# Minibinder design against a Pseudomonas phage tail assembly chaperone

The target is a phage tail assembly chaperone from Pseudomonas, possibly a single domain of it.

Target sequence: MYFYSATNRGFYERATHGADMPPDVCEVSADEYGRLMEAPSQGRVIVPDHKGRPMVADAPGLVFEQQCAVERAWRDDMLLKACAVRDRHRDEQELSRPTTLTQERFGELMLYIQKLRDWPQSPGFPIEGQRPVAPAWLAEQP

Starting binder: SIAEKLYKLFQYSYLIPNGNYTEEMLEEFEELLEEIRRRGKLSDKIYNNFRSEYEFARRKIEKSR

The predicted pose of the binder on its target:
Amino acid sequence: MYFYSATNRGFYERATHGADMPPDVCEVSADEYGRLMEAPSQGRVIVPDHKGRPMVADAPGLVFEQQCAVERAWRDDMLLKACAVRDRHRDEQELSRPTTLTQERFGELMLYIQKLRDWPQSPGFPIEGQRPVAPAWLAEQP
Amino acid sequence: SIAEKLYKLFQYSYLIPNGNYTEEMLEEFEELLEEIRRRGKLSDKIYNNFRSEYEFARRKIEKSR
Repeated sequence: MYFYSATNRGFYERATHGADMPPDVCEVSADEYGRLMEAPSQGRVIVPDHKGRPMVADAPGLVFEQQCAVERAWRDDMLLKACAVRDRHRDEQELSRPTTLTQERFGELMLYIQKLRDWPQSPGFPIEGQRPVAPAWLAEQP
Repeated sequence: SIAEKLYKLFQYSYLIPNGNYTEEMLEEFEELLEEIRRRGKLSDKIYNNFRSEYEFARRKIEKSR
């Protein structure tokens, strides 16, 4: 058996460890608690309703600075992968071996790399839907 | 990926001060916080704030035992 306090926005179990629970607690069954606690893993929050009972609501999105940080981290990760493919192509050329990429695909790769480098300065930054789009074949590279 | 971990860290940083966490989530928050700090993806100011939020939430759990 669990309890919820709207004032503290927290859950309590039987008062075995606390002298007092907040005076506004309401009972929450173990099954209901289990369902409610799925919400944070889904990006939603638990808030009190008008009666002080816990309910699930949509979480606010990231603030601007946080979204920028996520987008820079994404860009860095994609650059690391794209640059590895570029380096392999250049190594193959240096060794005078048949290259894995065609000349056309290498050109597409280099353009994508440049768009990634420029992502933080682009008009679409930090909007996820405005991210540079990788060449479709890039996902097939080892 | 580091971007997904950072997104999750930021989501937890909203949930934890609002009381929306289990002990397992709090443990994961600390792990994400330290990993992302080691990769140089958090400013000192943000790290210290999140660390403080973690420590407060940890004490609250320990008081309820």

All structures and effects on binding described here are computed; none comes from an experiment.

## The binder's C-terminus and the target's P40 patch

Round 1 combines the binder edits K60M and R65K, which are predicted to be damaging. Beforehand, K60 only grazes target N8 and Y12, and R65 has no stable partner. The variant cannot be placed reliably on the target, a result these sparse contacts do not explain. The starting binder remains the working design.

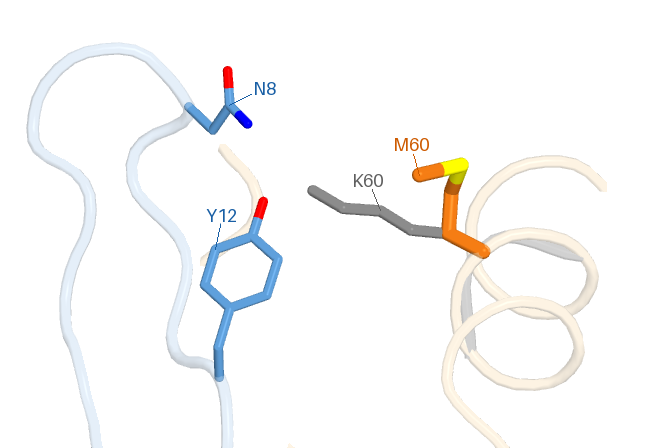
K60M, laid onto the earlier pose near target N8 and Y12, with the old side chain gray, the new one orange and target residues blue. These views use one predicted model apiece and draw its polar contacts as dashes; some don't hold up in repeat predictions, and the text doesn't count them.

In round 2, L15W with R65N is predicted to be damaging and is dropped. Binder L15, in helix 1, rests against target P40 and V45. Tryptophan may be too bulky for that patch, but the variant's binding mode is uncertain and the tail edit could also contribute.

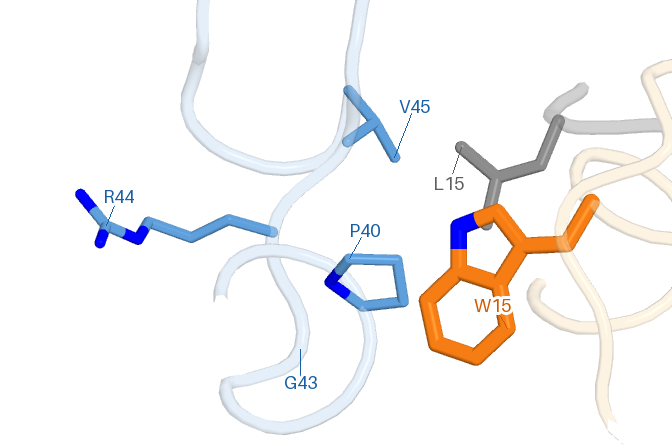
L15W beside target P40, G43, R44 and V45.

N18G, S64D and R65F, tried in round 3, are predicted to be damaging and are not kept. Binder N18 skims target R9, S64 skims target H17, and R65 has no lasting contact. No dependable pose emerges, and such marginal contacts offer little explanation.

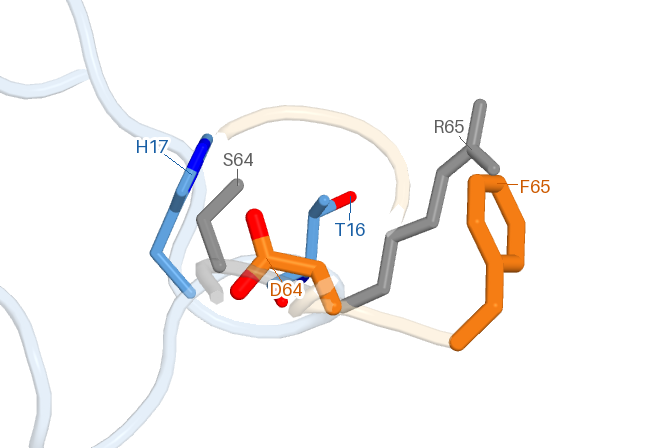
S64D and R65F near target T16 and H17.

Round 4 pairs N20Y with S64Q; the predicted effect is damaging, so neither stays. Binder N20, in the loop after helix 1, packs against target I46 and hydrogen-bonds to its backbone. Tyrosine would probably struggle to reproduce that short amide bond, though without a trustworthy pose this remains conjecture.

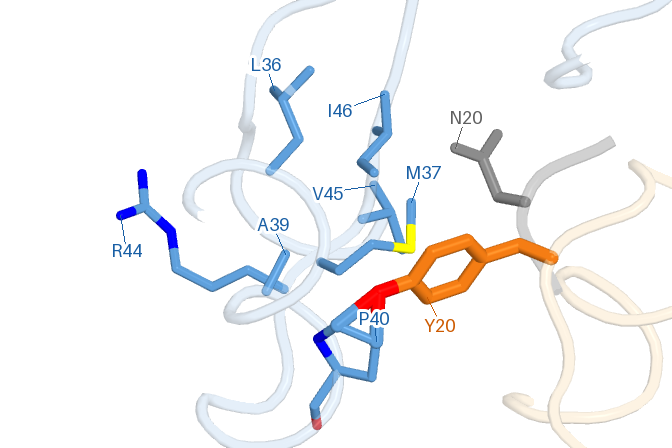
N20Y among target M37, P40, V45 and I46.

## Helix 1 and the loop that follows

Y7A, alone in round 5, is predicted to be damaging. Binder Y7 covers target L62 and V70, whereas alanine hardly reaches V70. Binder Y14 gains a hydrogen bond to target Q66 but leaves V45, N20 loses its bond to target I46, and T22 comes off target M37. Removing so much side chain seems to unsettle the wider interface, and tyrosine stays.

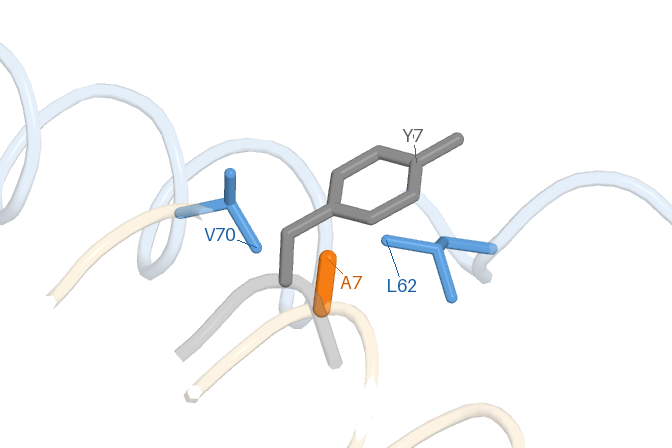
Y7A opposite target L62 and V70.

Round 6 brings N18Y and N20Q, together predicted to be advantageous. Binder Y18 lies against target R9, which asparagine only brushed. Q20 keeps the contacts with target I46 and adds a hydrogen bond to the backbone of R9, so the longer amide appears to bridge two target strands. Binder M25 picks up target S41, while L15 loses target P40 and T22 loses M37. Both edits enter the working design, their shares of the gain unresolved.

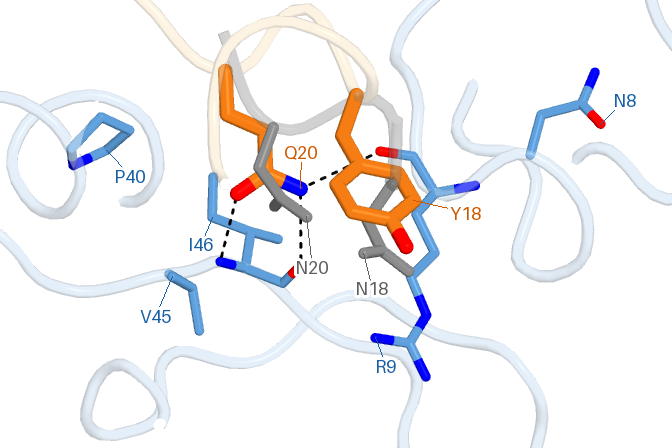
N18Y and N20Q with target R9, P40, V45 and I46.

In round 7, I2L, Y7I and Y21R are predicted to be severely damaging. Binder L2 sits more firmly on target A73 than isoleucine did, but I7 retains only target V70, and R21 gives up tyrosine's faint contacts with target M37 and P40. The binder shifts, forming hydrogen bonds to target D77 and G61 while losing Y14's packing on target V45 and M25's on S41. The displacement may matter more than any one contact, and all three edits are discarded.

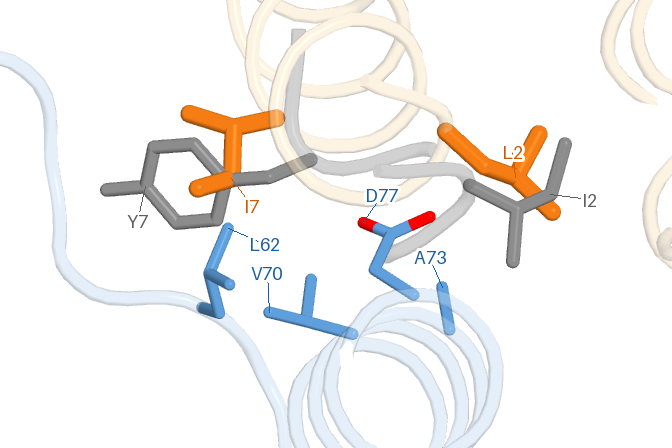
I2L and Y7I facing target L62, V70, A73 and D77.

## Around the target's P60 and Q66

Round 8 tests I46M in binder helix 3, and the edit is predicted to be advantageous. The isoleucine has no consistent target contact; methionine packs against target E65 and Q66. Its longer, flexible chain plausibly reaches the aliphatic parts of these polar residues. This gain belongs to a single edit, and M46 is carried forward.

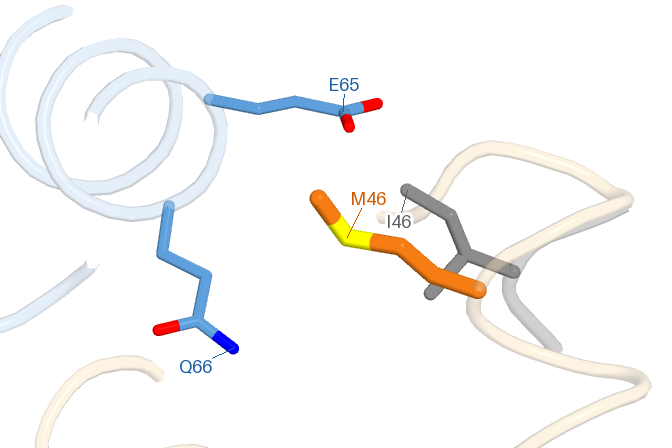
I46M beside target E65 and Q66.

For Y14H in round 9, the predicted outcome is damaging. Binder Y14 packs against target V45 and P60 and, at this stage, hydrogen-bonds to target R9. Histidine holds only P60, although binder I2 gains contact with target D77. The smaller, more polar ring probably cannot span the site, so tyrosine is retained.

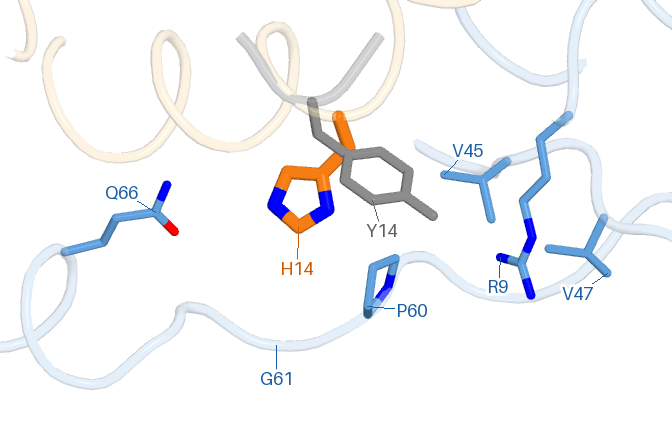
Y14H with target R9, V45, V47 and P60.

Round 10 changes three helix 1 residues, L6F, F10Q and Y14F, and is predicted to be severely damaging, with no reliable pose. In the working design, which stands, L6 contacts target A69 and V70, while F10 spans target L62, Q66, A69 and V70. Putting a polar glutamine in that largely nonpolar centre is a likely cause. However, L6F adds bulk and Y14F removes the hydroxyl available to target R9, so blame cannot be assigned.

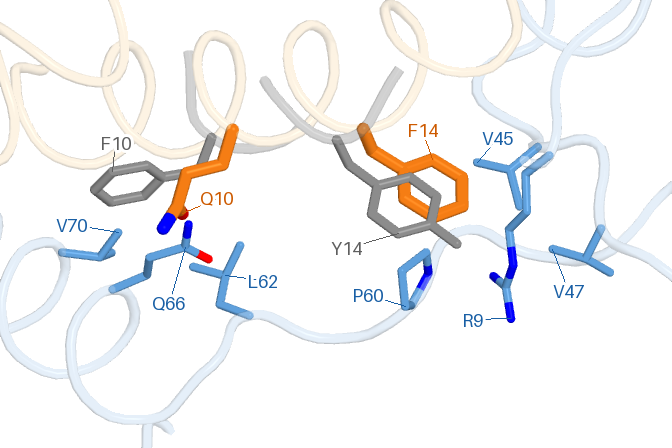
F10Q and Y14F, laid onto the earlier pose, near target R9, V45, P60, L62, Q66 and V70.

Y7K and Q11L, in round 11, are predicted to be advantageous and join the working design. Binder K7 gives up target L62 but still packs on V70, and forms a salt bridge with target E128. L11 settles against target G43, where glutamine had no steady contact; glycine leaves an exposed surface that leucine can cover. Binder A3 loses a backbone bond to target D77. Unlike alanine, lysine has a long aliphatic stem, which may explain how it substitutes for the ring.

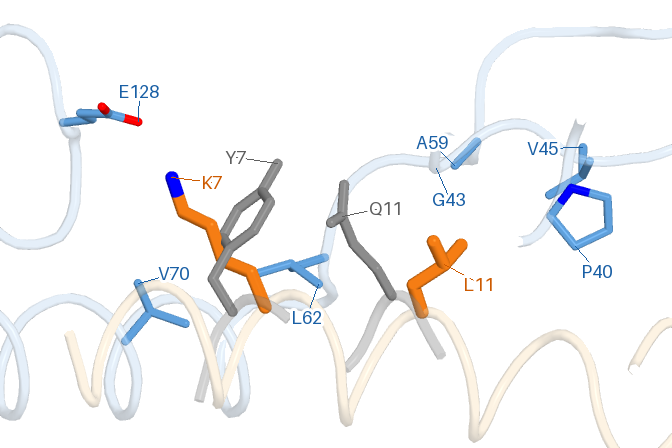
Y7K and Q11L with target G43, L62, V70 and E128.

## The target's A73–D77 stretch and strand contacts

Round 12 introduces A3T, Y18R and K41Y, a set predicted to be advantageous. Binder A3 simply packed on target A73 and W74. Threonine keeps the W74 packing, hydrogen-bonds to the backbone of both, and engages target D77 through side chain and backbone. Binder Y41 trades lysine's salt bridge with target D76 for a hydrogen bond plus packing on A73 and D76, while R18 stays against target R9.

Elsewhere, binder S43 gains a hydrogen bond to target E65, but K7 loses target E128 and M25 loses target S41. The richer network around the target helix probably drives the gain, though no edit is isolated. All three are adopted.

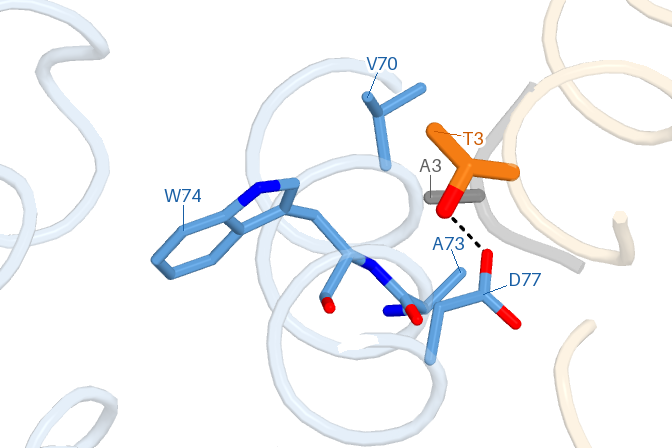
A3T against target V70, A73, W74 and D77.

In round 13, K7I with R18H is predicted to be tolerated, leaving the design about level. Binder I7 contacts target V70 as lysine does, and H18 replaces arginine against target R9. Packing therefore seems more important than a full positive charge at these positions. The working design keeps K7 and R18.

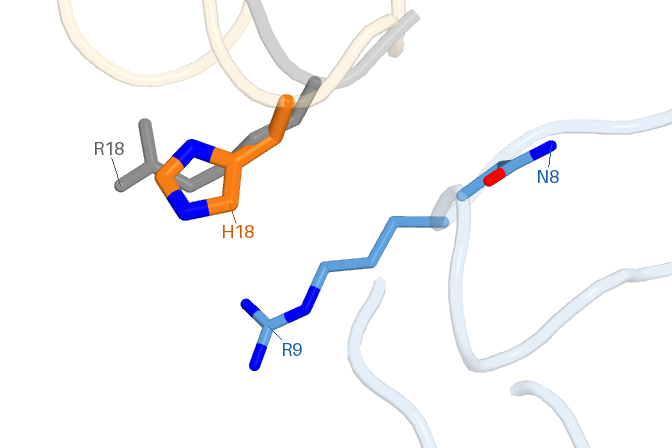
R18H next to target N8 and R9.

L6Y and Y14D make up round 14 and are predicted to be severely damaging. Binder Y6 moves from target A69 toward A73 while keeping V70, and D14 abandons target V45 and P60. Binder I2 leaves target A73, and T3 loses its bonds to the backbone of A73 and W74. New contacts with target D77, E128 and R131 do not compensate. The pair, which is rejected, apparently crowds one end of helix 1 and empties the other.

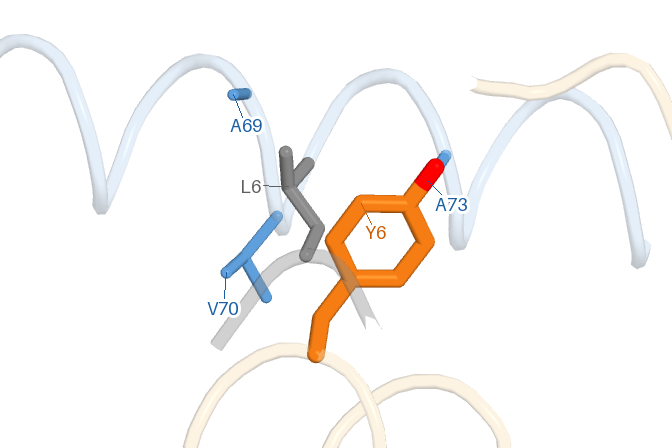
L6Y facing target A69, V70 and A73.

Round 15, with Q20W and Y41K, is also predicted to be severely damaging and is set aside. Binder W20 packs on target P40, V45 and I46 but forfeits both of glutamine's backbone hydrogen bonds. K41 restores the salt bridge to target D76 at the expense of tyrosine's packing. Binder M46 regains target Q66, yet I2 leaves target A73 and T3 loses bonds to A73 and D77. Extra nonpolar surface seems a poor exchange for these directed bonds.

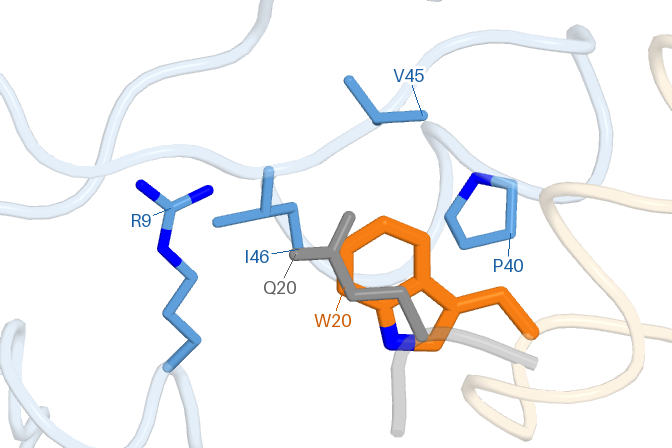
Q20W among target R9, P40, V45 and I46.

## The two ends of helix 1

In round 16, S1I, Y14D and R18Y are predicted to be damaging, and none is kept. Binder position 1 still only grazes target D77, although I2 gains a backbone bond to it, and Y18 preserves packing on target R9. D14 loses target V45 and scarcely meets P60. The short, charged aspartate is the likeliest culprit, consistent with the loss from Y14H alone.

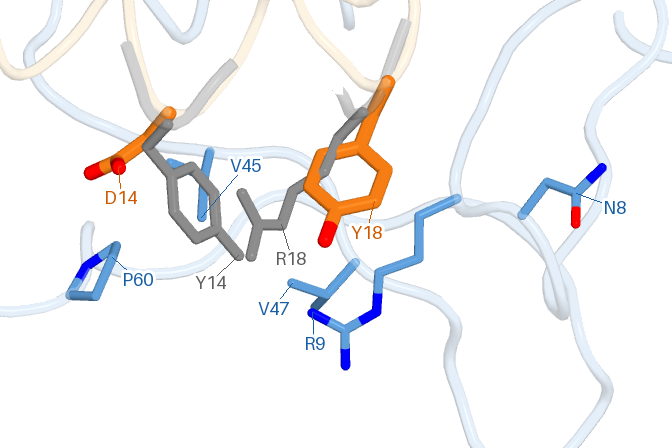
R18Y and Y14D with target R9, V45, V47 and P60.

The prediction for round 17, combining S1G, T3V and L6W, is severely damaging. Binder G1 loses serine's slight contact with target D77. V3 packs on target V70 and W74 but makes none of threonine's hydrogen bonds, and W6 swaps target V70 for A73. Binder S43 and M46 both lose target E65, despite added packing by I2, Q20 and M25. The missing hydroxyl and the oversized ring are both plausible causes; the working design is unchanged.

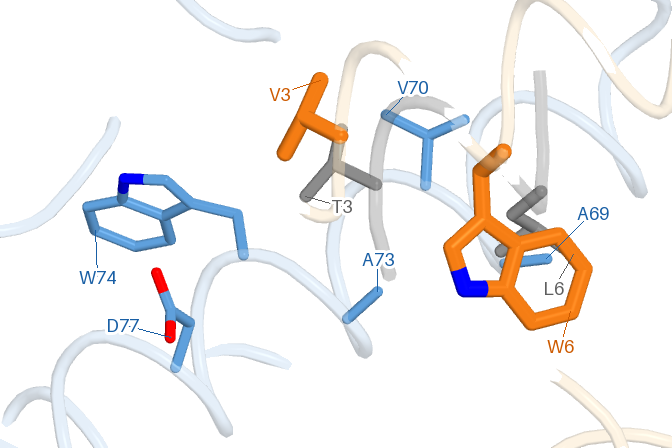
T3V and L6W against target A69, V70, A73, W74 and D77.

Round 18 applies L11P, R18Y and Y21F, which are predicted to be severely damaging and are left out. Binder P11 largely withdraws from target G43, while Y18 still packs on target R9 and F21 brushes target M37 as tyrosine did. These changes look too small for the outcome. Proline inside helix 1 probably distorts it, since it lacks the backbone NH a helix needs.

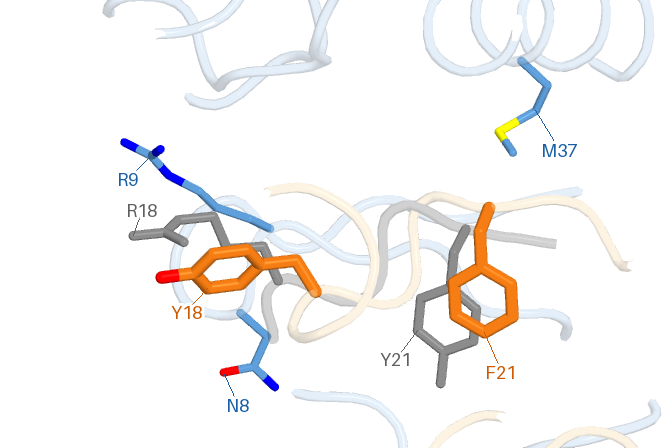
R18Y and Y21F near target N8, R9 and M37.

## What the target wants from a binder

The best design is the one from round 12, carrying A3T, Y7K, Q11L, N18R, N20Q, K41Y and I46M. Its modelled interface is confident, and it is predicted to be far better than the start.

Final binder: SITEKLKKLFLYSYLIPRGQYTEEMLEEFEELLEEIRRRGYLSDKMYNNFRSEYEFARRKIEKSR

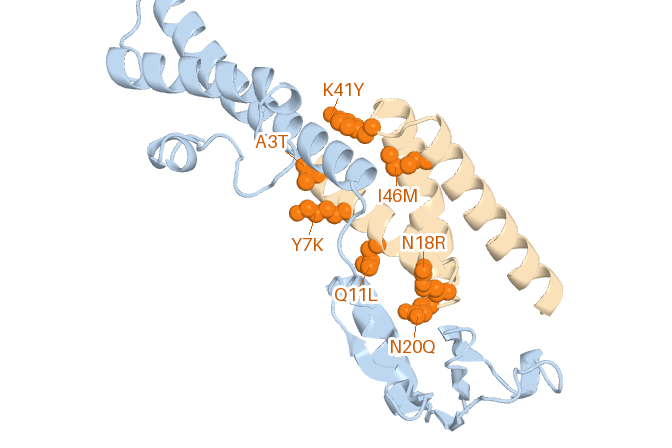
The final complex, with the target pale blue, the binder pale orange and side chains that differ from the start as orange spheres.

The predictions favor an intact helix 1 with a mostly nonpolar face: I2, L6 and F10 along the target's L62 to A73 surface, and L11, Y14 and L15 over target G43, V45, P60 and P40, where binder M25 also rests. Binder position 7 suits a side chain large enough to pack on target V70, while position 18 accepts arginine, histidine or tyrosine against target R9.

Around that core, the models favor neutral hydrogen-bonding groups: binder T3 at target A73, W74 and D77, Q20 at the backbone of target R9 and I46, and Y41 at target D76. Binder M46 and S43 extend the interface to target E65.

The clearest things to avoid, because they were tested alone, are alanine at binder position 7 and histidine at 14. Combined edits also argue against aromatics at 6 and 20, tryptophan at 15, glutamine at 10, aspartate at 14, valine at 3 and proline within helix 1.